# Exploring a minibinder interface on 4a-hydroxytetrahydrobiopterin dehydratase

The binder covers a patch of bacterial 4a-hydroxytetrahydrobiopterin dehydratase where a helix lies beside an exposed β-strand edge, with a loop at either end of the strand. Hydrophobic side chains line the space between helix and strand, while the edge offers backbone groups for hydrogen bonding.

Target sequence: MVRRSTGERNIEEDKSTLSTAEVDEALASLDGWTRDGLMIQRDFVLANFSQITAFLQHVVGTIAAQNHHPDFSLDTGSRTVAVAVTTHSEGGITQADIDFAKALNAWIP

Starting minibinder, 66 residues: MSEYLRKKYEEALKKVPEEKKPEFTKLFYLLMWLVKNGVAVYVNFNDESEEAKEILKELFEELKKQ

The predicted pose of the binder on its target:
Amino acid sequence: MVRRSTGERNIEEDKSTLSTAEVDEALASLDGWTRDGLMIQRDFVLANFSQITAFLQHVVGTIAAQNHHPDFSLDTGSRTVAVAVTTHSEGGITQADIDFAKALNAWIP
Amino acid sequence: MSEYLRKKYEEALKKVPEEKKPEFTKLFYLLMWLVKNGVAVYVNFNDESEEAKEILKELFEELKKQ
């Protein structure tokens, strides 16, 4: 089925959804974050158990402040928190995902 | 928190070294908050004894159901 493209200029750019090039540019200044399909992700390796809880407290605060939710995993033996974020309602990576990643990178261990 | 969940948490705490209990309790409440707020959460407690890991796994799976 060929979708009718009328030549009309009714194409609205979704400013919440970033192009691959825009994501790549944003990630260039976000240490540790990489694109994985429709998500961005980073592993945070913490120095000790107390730092895990301190970091998670920051994650909780970031979620509450930004009203934006990651996928989260924790391995207590390796002290690694893996965070992945996408904007499900948009079906891709948005500035909200980039802003979430920035807030996590701003945490001072 | 259901009485079942509370009992499982108390059982899990008994398997955690005394010096870790305050920070472990903090971790559990943070994880509970994340789950209750719709975050997809996966945790591997591989720095605990095998007995403690099993109890903690059951506890966390029960938390996700609520």
């Amino acid at each position: 089925m060929v979708r009718r493209s009328t030549g009309e200029r009714n194409i609205e750019e979704d400013k919440s959804t970033l192009s691959t090039a825009e994501v790549d540019e944003a990630l260039a200044s976000l240490d540790g974050w990489t694109r994985d399909g429709l998500m961005i992700q980073r592993d945070f390796v913490l120095a000790n158990f107390s730092q895990i809880t301190a970091f998670l407290q920051h994650v909780v605060g970031t979620i509450a402040a930004q009203n934006h939710h990651p996928d989260f995993s924790l391995d207590t033996g390796s002290r690694t928190v893996a965070v992945a974020v996408t904007t499900h309602s948009e079906g891709g990576i948005t500035q909200a995902d980039i802003d979430f990643a920035k807030a996590l990178n701003a945490w001072i261990p | 928190m259901s009485e079942y969940l509370r009992k499982k948490y108390e059982e899990a705490l008994k398997k955690v070294p005394e010096e870790k209990k305050p920070e472990f309790t903090k971790l559990f409440y943070l994880l509970m908050w994340l789950v209750k707020n719709g975050v997809a959460v996966y945790v591997n407690f591989n720095d605990e004894s095998e007995e403690a890991k099993e109890i903690l796994k059951e506890l966390f799976e029960e938390l996700k159901k609520q």

All structures and binding outcomes here come from a predictive model, and none is measured.

The binder's second helix, through residues E23 to L34, rests against the target helix and reaches target F72 and L74. Binder residues 40 to 44 pair with the target strand, and binder N46 and D47 meet the loop beyond it. Each candidate is made from the parent, meaning the best design so far, and is compared with it.

## Candidate 1: D47→T

Binder D47 sits in a loop, where it hydrogen-bonds to target T76 and lies against T76 and G77. With threonine here, the candidate scores below the parent.

T47 still touches target T76, but the hydrogen bond is gone, as is the one from neighbouring binder N46 to the target G77 backbone. A hydroxyl apparently cannot replace the carboxylate in holding these loops together.

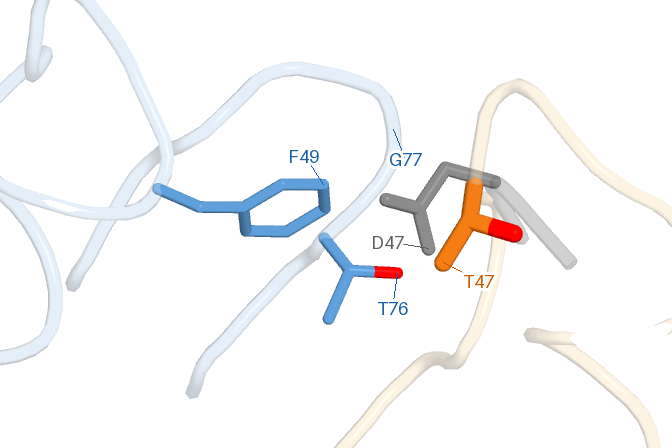
Binder D47→T near target F49, T76 and G77, with the old side chain gray, the new one orange and target residues blue. Each close-up shows one of several predicted models, with close polar atoms joined by dashes; the discussion ignores those that don't recur across predictions.

## Candidate 2: D47→I

Isoleucine replaces the same aspartate, the partner of target T76 and G77. The modelled interface deteriorates sharply.

I47 makes no lasting contact, and binder N46 loses its hydrogen bonds to target D75 and G77. A branched hydrocarbon has no polar group to offer, and the disturbance seems to spread along the binder loop.

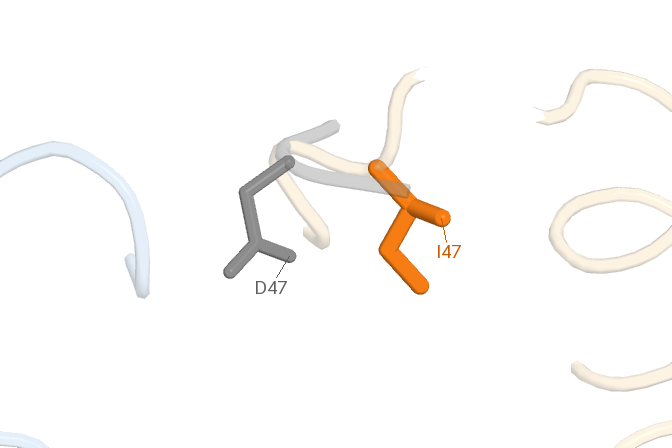
Binder D47→I, with the old binder overlaid on the new pose and no target residue near enough to draw.

## Candidate 3: N44→D + D47→P

Binder N44 makes backbone hydrogen bonds with target L74 and T76 and touches D75, while binder D47 bonds to target T76. Changing both leaves the candidate about level with the parent in the prediction, and neither substitution is kept.

D44 retains the backbone bonds but brings a negative charge near target D75, and P47 has no stable contact. Proline's rigidity might offset the lost bond, or D44 might compensate, but the pair cannot separate these ideas.

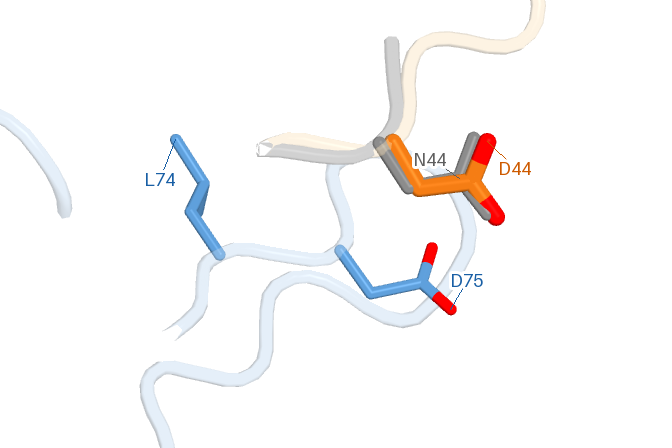
Binder N44→D beside target L74 and D75.

## Candidate 4: Y42→F

In the binder strand, Y42 pairs through its backbone with target F72 and L74 and leans on S73. Phenylalanine removes only its hydroxyl. This candidate scores about the same as the parent, which stays in place.

F42 makes the same contacts, suggesting that the hydroxyl contributes little.

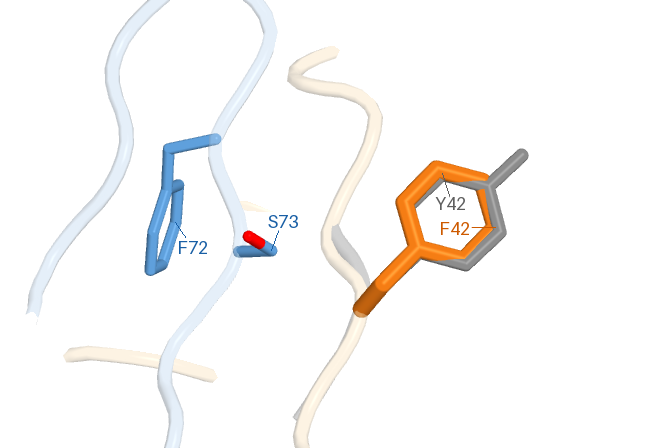
Binder Y42→F beside target F72 and S73.

## Candidate 5: N46→V

Valine replaces binder N46, a loop residue that hydrogen-bonds to target D75, T76 and G77. The substitution is predicted to destabilize the complex severely.

V46 keeps its backbone bond to target T76 and touches G77, but its side chain cannot form hydrogen bonds. Binder D47 also loses its hold on target T76. The asparagine amide probably both links the loops and positions its neighbour.

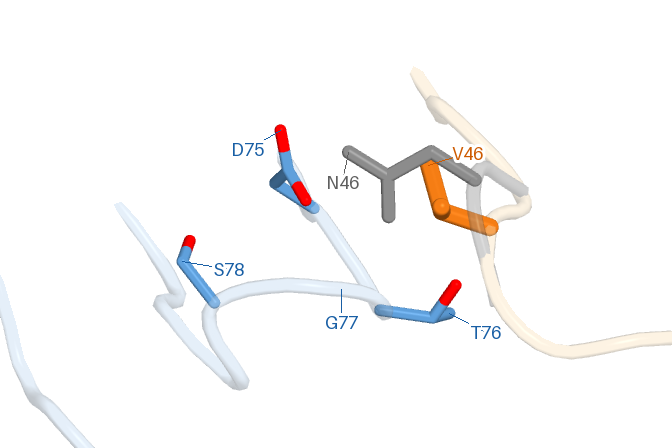
Binder N46→V with target D75, T76, G77 and S78.

## Candidate 6: E23→K + N37→E

These positions lie toward opposite ends of the binder's second helix. E23 rests on target F49 and S50 and hydrogen-bonds to T53, whereas binder N37 only grazes target H69. The candidate comes out behind in the prediction.

K23 retains only the contact with target F49. New hydrogen bonds appear, including binder E37 to target H69 and binder K26 to target Q57. The losses at position 23 may outweigh these gains, although neither substitution is tested alone.

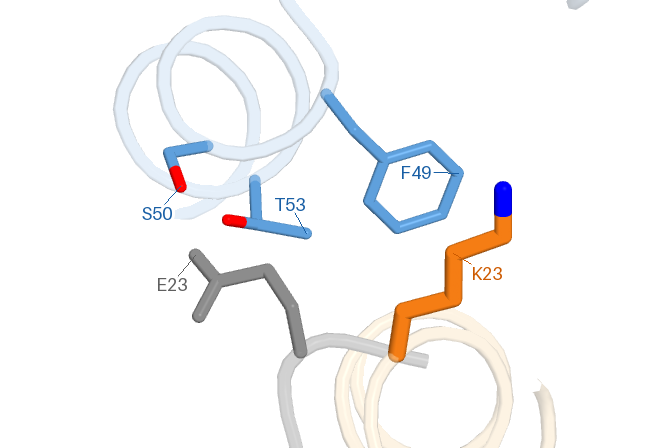
Binder E23→K near target F49, S50 and T53.

## Candidate 7: V43→L

Binder V43, in the strand, sits against target L74. With the larger leucine, the design is less likely to bind, by the model.

L43 still meets target L74, but binder N46 loses its backbone bond to target T76. Valine's β-branched shape suits strands, and the extra reach of leucine may displace the loop that follows.

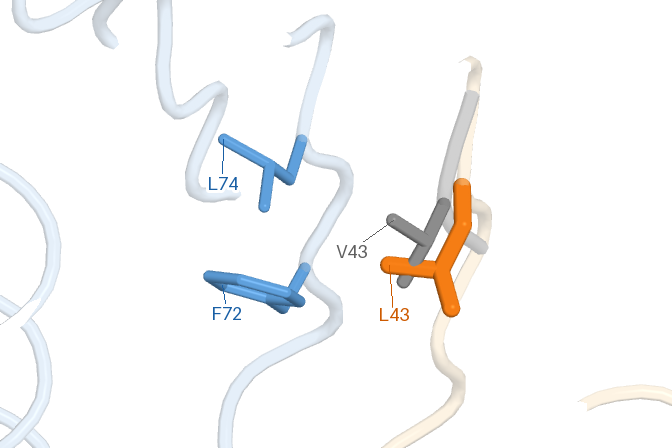
Binder V43→L beside target F72 and L74.

## Candidate 8: D47→Y

Tyrosine takes the place of the binder aspartate that engages target T76 and G77. The result scores below the parent.

Y47 touches target T76 without hydrogen-bonding to it, and binder N46 now touches target G77 instead of bonding to its backbone. A new bond from binder K26 to target Q57 does not make up the difference. As with threonine, contact alone seems a poor exchange for the aspartate's polar link.

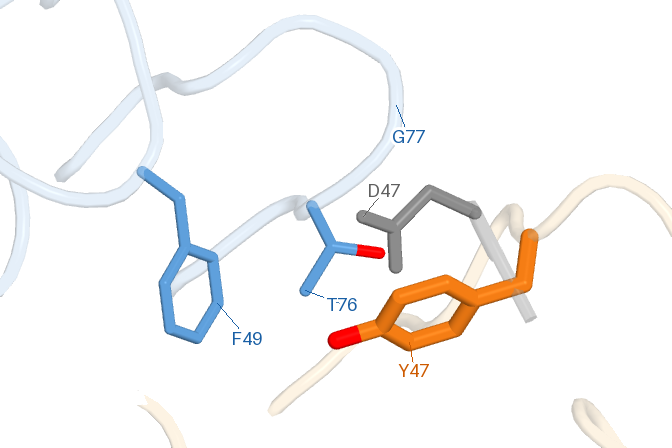
Binder D47→Y near target F49, T76 and G77.

## Candidate 9: W33→I + D47→L

On the binder helix, W33 covers target V60 and I63, while binder D47 holds target T76 at the other end of the interface. Replacing both puts the candidate far behind in the prediction.

The model cannot place this binder reliably, so no new contacts can be described. Shrinking a broad hydrophobic ring while removing a polar anchor may loosen both ends, but the share due to W33→I is unknown.

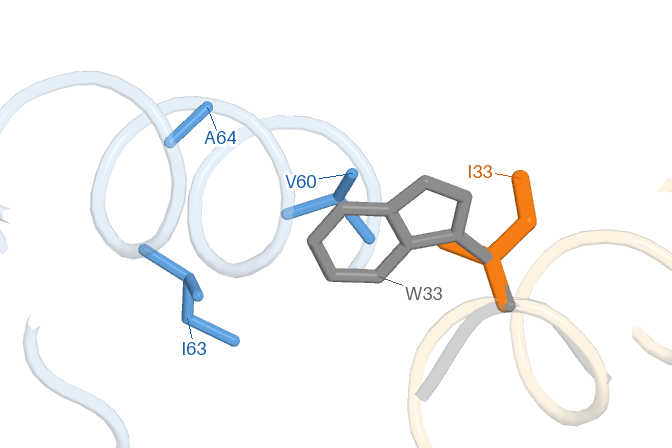
Binder W33→I with target V60, I63 and A64.

## Candidate 10: Y42→E

Glutamate replaces binder Y42, which lies over target S73 and pairs with the backbone of F72 and L74. The modelled interface improves, and this candidate becomes the parent.

E42 preserves those contacts. Binder A40 gains a backbone hydrogen bond to target D71, while binder N46 loses its bond to target G77. An aromatic ring is evidently unnecessary here. The strand may settle differently with glutamate, though the contacts do not clearly explain the gain.

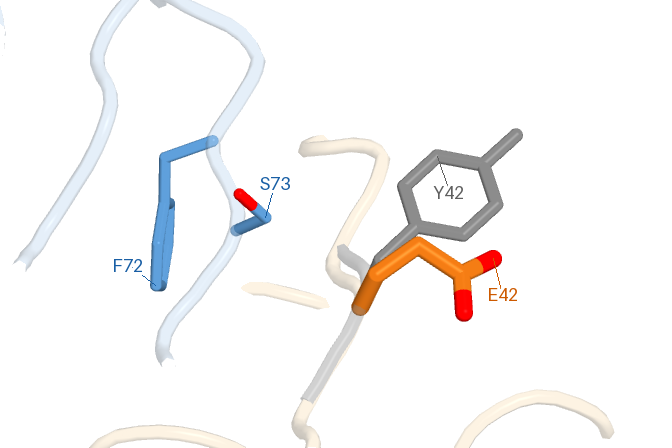
Binder Y42→E beside target F72 and S73.

## Candidate 11: D47→L

In the new parent, leucine alone replaces binder D47 at target T76 and G77. By the model, this design is much less likely to bind.

L47 finds no consistent partner. Binder N46 loses its bond to target D75, binder F45 leaves target T76, and binder A40 loses its bond to target D71. Like isoleucine, leucine appears to disrupt the polar loop network, and it is costly even with binder W33 intact.

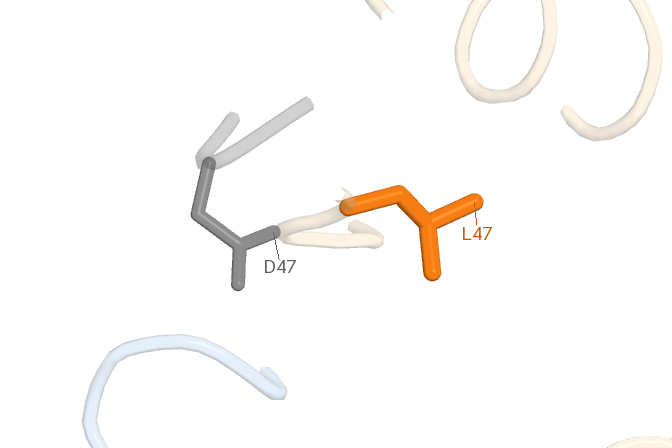
Binder D47→L, with the old binder superimposed on the new pose and no target residue within drawing range.

## Candidate 12: A40→K

Just before the binder strand, A40 touches target D71 and makes backbone hydrogen bonds to D71 and F72. Lysine here is predicted to stabilize the complex, and it is carried forward with E42.

K40 shows the same contacts as alanine. Its positive charge plausibly complements target D71, but no salt bridge is seen, so electrostatic attraction remains an inference.

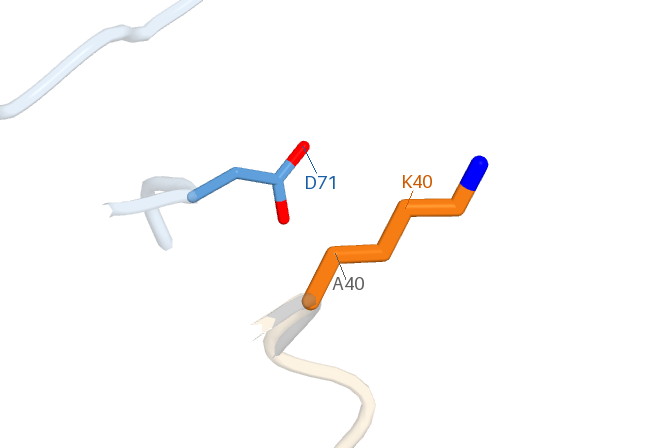
Binder A40→K next to target D71.

## Candidate 13: L27→I

From the binder helix, L27 touches both F49 on the target helix and L74 on the target strand. Its isomer isoleucine scores below the parent.

I27 only brushes target F49, I52, T53, L56 and L74. Backbone bonds from binder G38 to target H69 and from binder K40 to target D71 also disappear. Moving the branch closer to the backbone probably spoils the fit, even at equal volume.

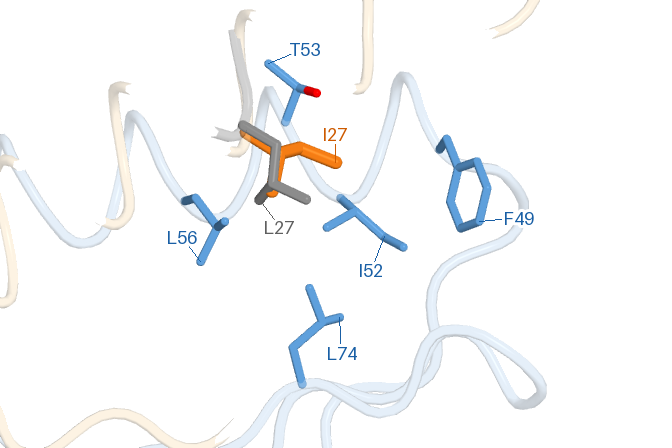
Binder L27→I among target F49, I52, T53, L56 and L74.

## Candidate 14: N44→D + F60→L

Binder N44 pairs with target L74 and T76 and touches D75. Binder F60, in the third helix, has no regular contact with the target. Together the substitutions come out ahead in the prediction, and both enter the parent.

D44 keeps the backbone pairing despite its like charge near target D75, and L60 stays off the interface. Binder N46 regains its bond to target G77, while binder F45 leaves target T76. Leucine might adjust the binder's own packing, but neither substitution can take the credit, since D44's earlier appearance also involves a second change.

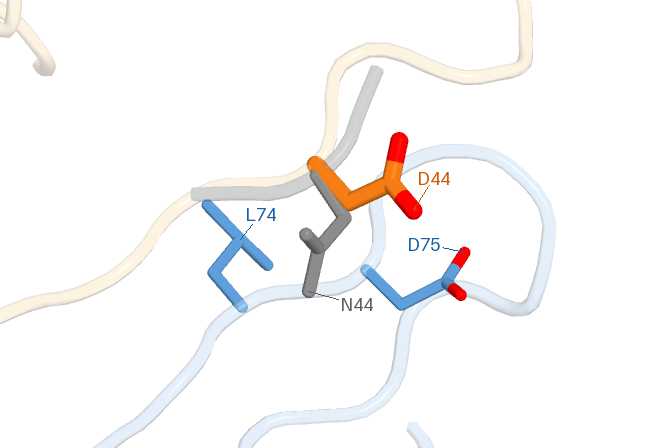
Binder N44→D with target L74 and D75.

## Candidate 15: L34→M + K40→P

Binder L34 nestles against target V60 and F72, and binder K40 bonds through its backbone to target D71 and F72. With methionine and proline in their places, the modelled interface deteriorates.

M34 additionally reaches target L56 and I63. P40 keeps its bond to target F72 but loses the one to D71, consistent with proline's lack of a backbone NH. Nearby, binder G38, V39 and E42 each lose a target interaction. Proline, which also removes the positive charge, is the likelier cause, though this pair alone cannot establish it.

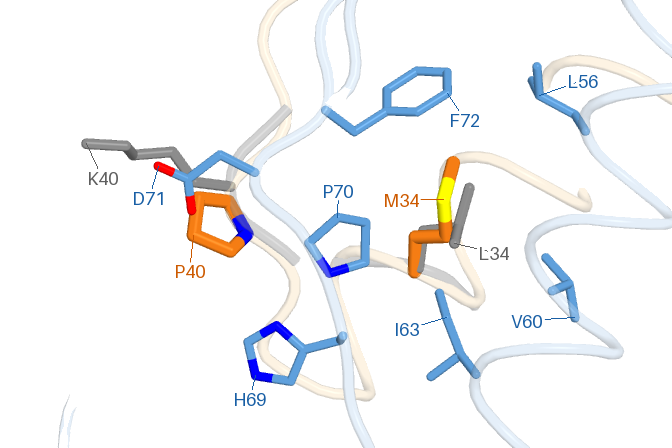
Binder L34→M + K40→P with target L56, V60, I63, H69, P70, D71 and F72.

## Candidate 16: L27→I

Isoleucine again replaces the binder leucine that spans target F49 and L74, now in the parent carrying D44 and L60. The change is predicted to destabilize the complex.

I27 contacts target F49 and T53 but not L74. Binder L30 slips from target L56, and the backbone bonds to target H69 and D71 are again lost. Seeing this in two parents strengthens the inference that leucine's shape matters.

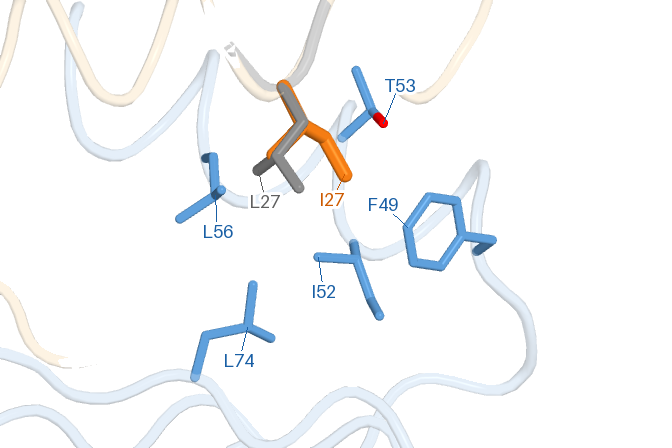
Binder L27→I near target F49, I52, T53, L56 and L74.

## Candidate 17: L34→M

Methionine replaces binder L34 against target V60 and F72, this time with binder K40 retained. The candidate is about as likely to bind as the parent, by the model, so leucine stays.

M34 adds target L56 and V59 to the original contacts, yet the wider reach brings no clear advantage. This neutral result also points to K40→P as the source of the decline in candidate 15.

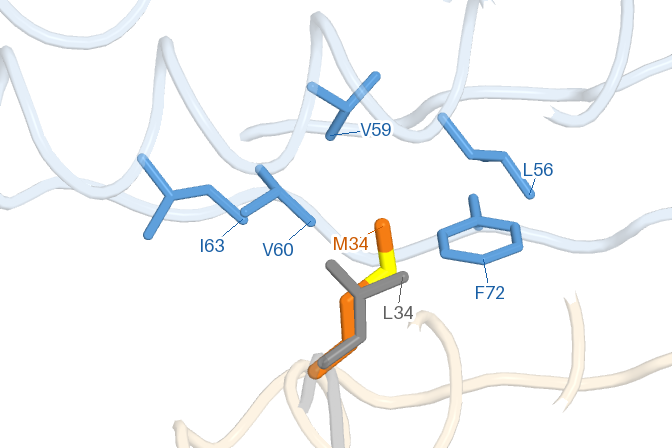
Binder L34→M among target L56, V59, V60, I63 and F72.

## The final design: A40→K + Y42→E + N44→D + F60→L

Candidate 14 is the best design overall. It scores far above the starting binder, and its interface is predicted with confidence.

Final sequence: MSEYLRKKYEEALKKVPEEKKPEFTKLFYLLMWLVKNGVKVEVDFNDESEEAKEILKELLEELKKQ

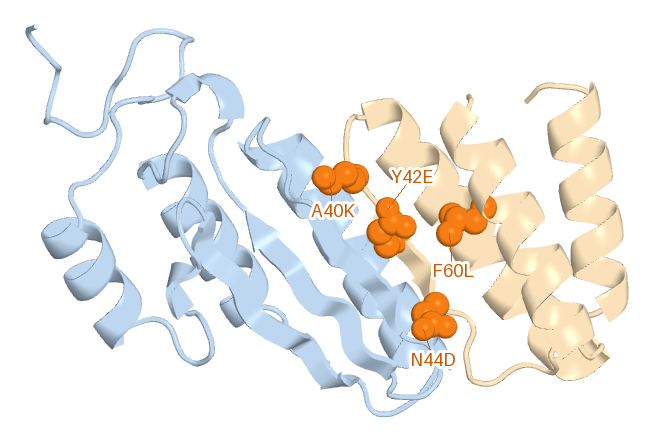
The final complex, with the target pale blue, the binder pale orange and the side chains changed from the start as orange spheres.

## What this target wants from a binder

The predictions favor a helix that presents hydrophobic side chains at binder positions 27, 30, 31, 33 and 34 to the patch formed by target F49, L56, V60, I63, F72 and L74. Position 27 prefers leucine to isoleucine, while 34 accepts leucine or methionine. Keeping binder E23 and W33 is prudent, although each is changed only alongside another residue.

Along the target strand, they favor intact backbone pairing, with the binder carrying lysine at 40, glutamate at 42 and valine at 43. Proline at 40 and leucine at 43 are best avoided. Binder D44 and L60 are supported as a pair.

At the target's D75 to G77, the predictions favor the short polar side chains of binder N46 and D47. Branched hydrocarbons at these positions bring the largest predicted losses of any single substitutions. Threonine and tyrosine at 47 also fall short, and proline breaks even in its one test, alongside D44.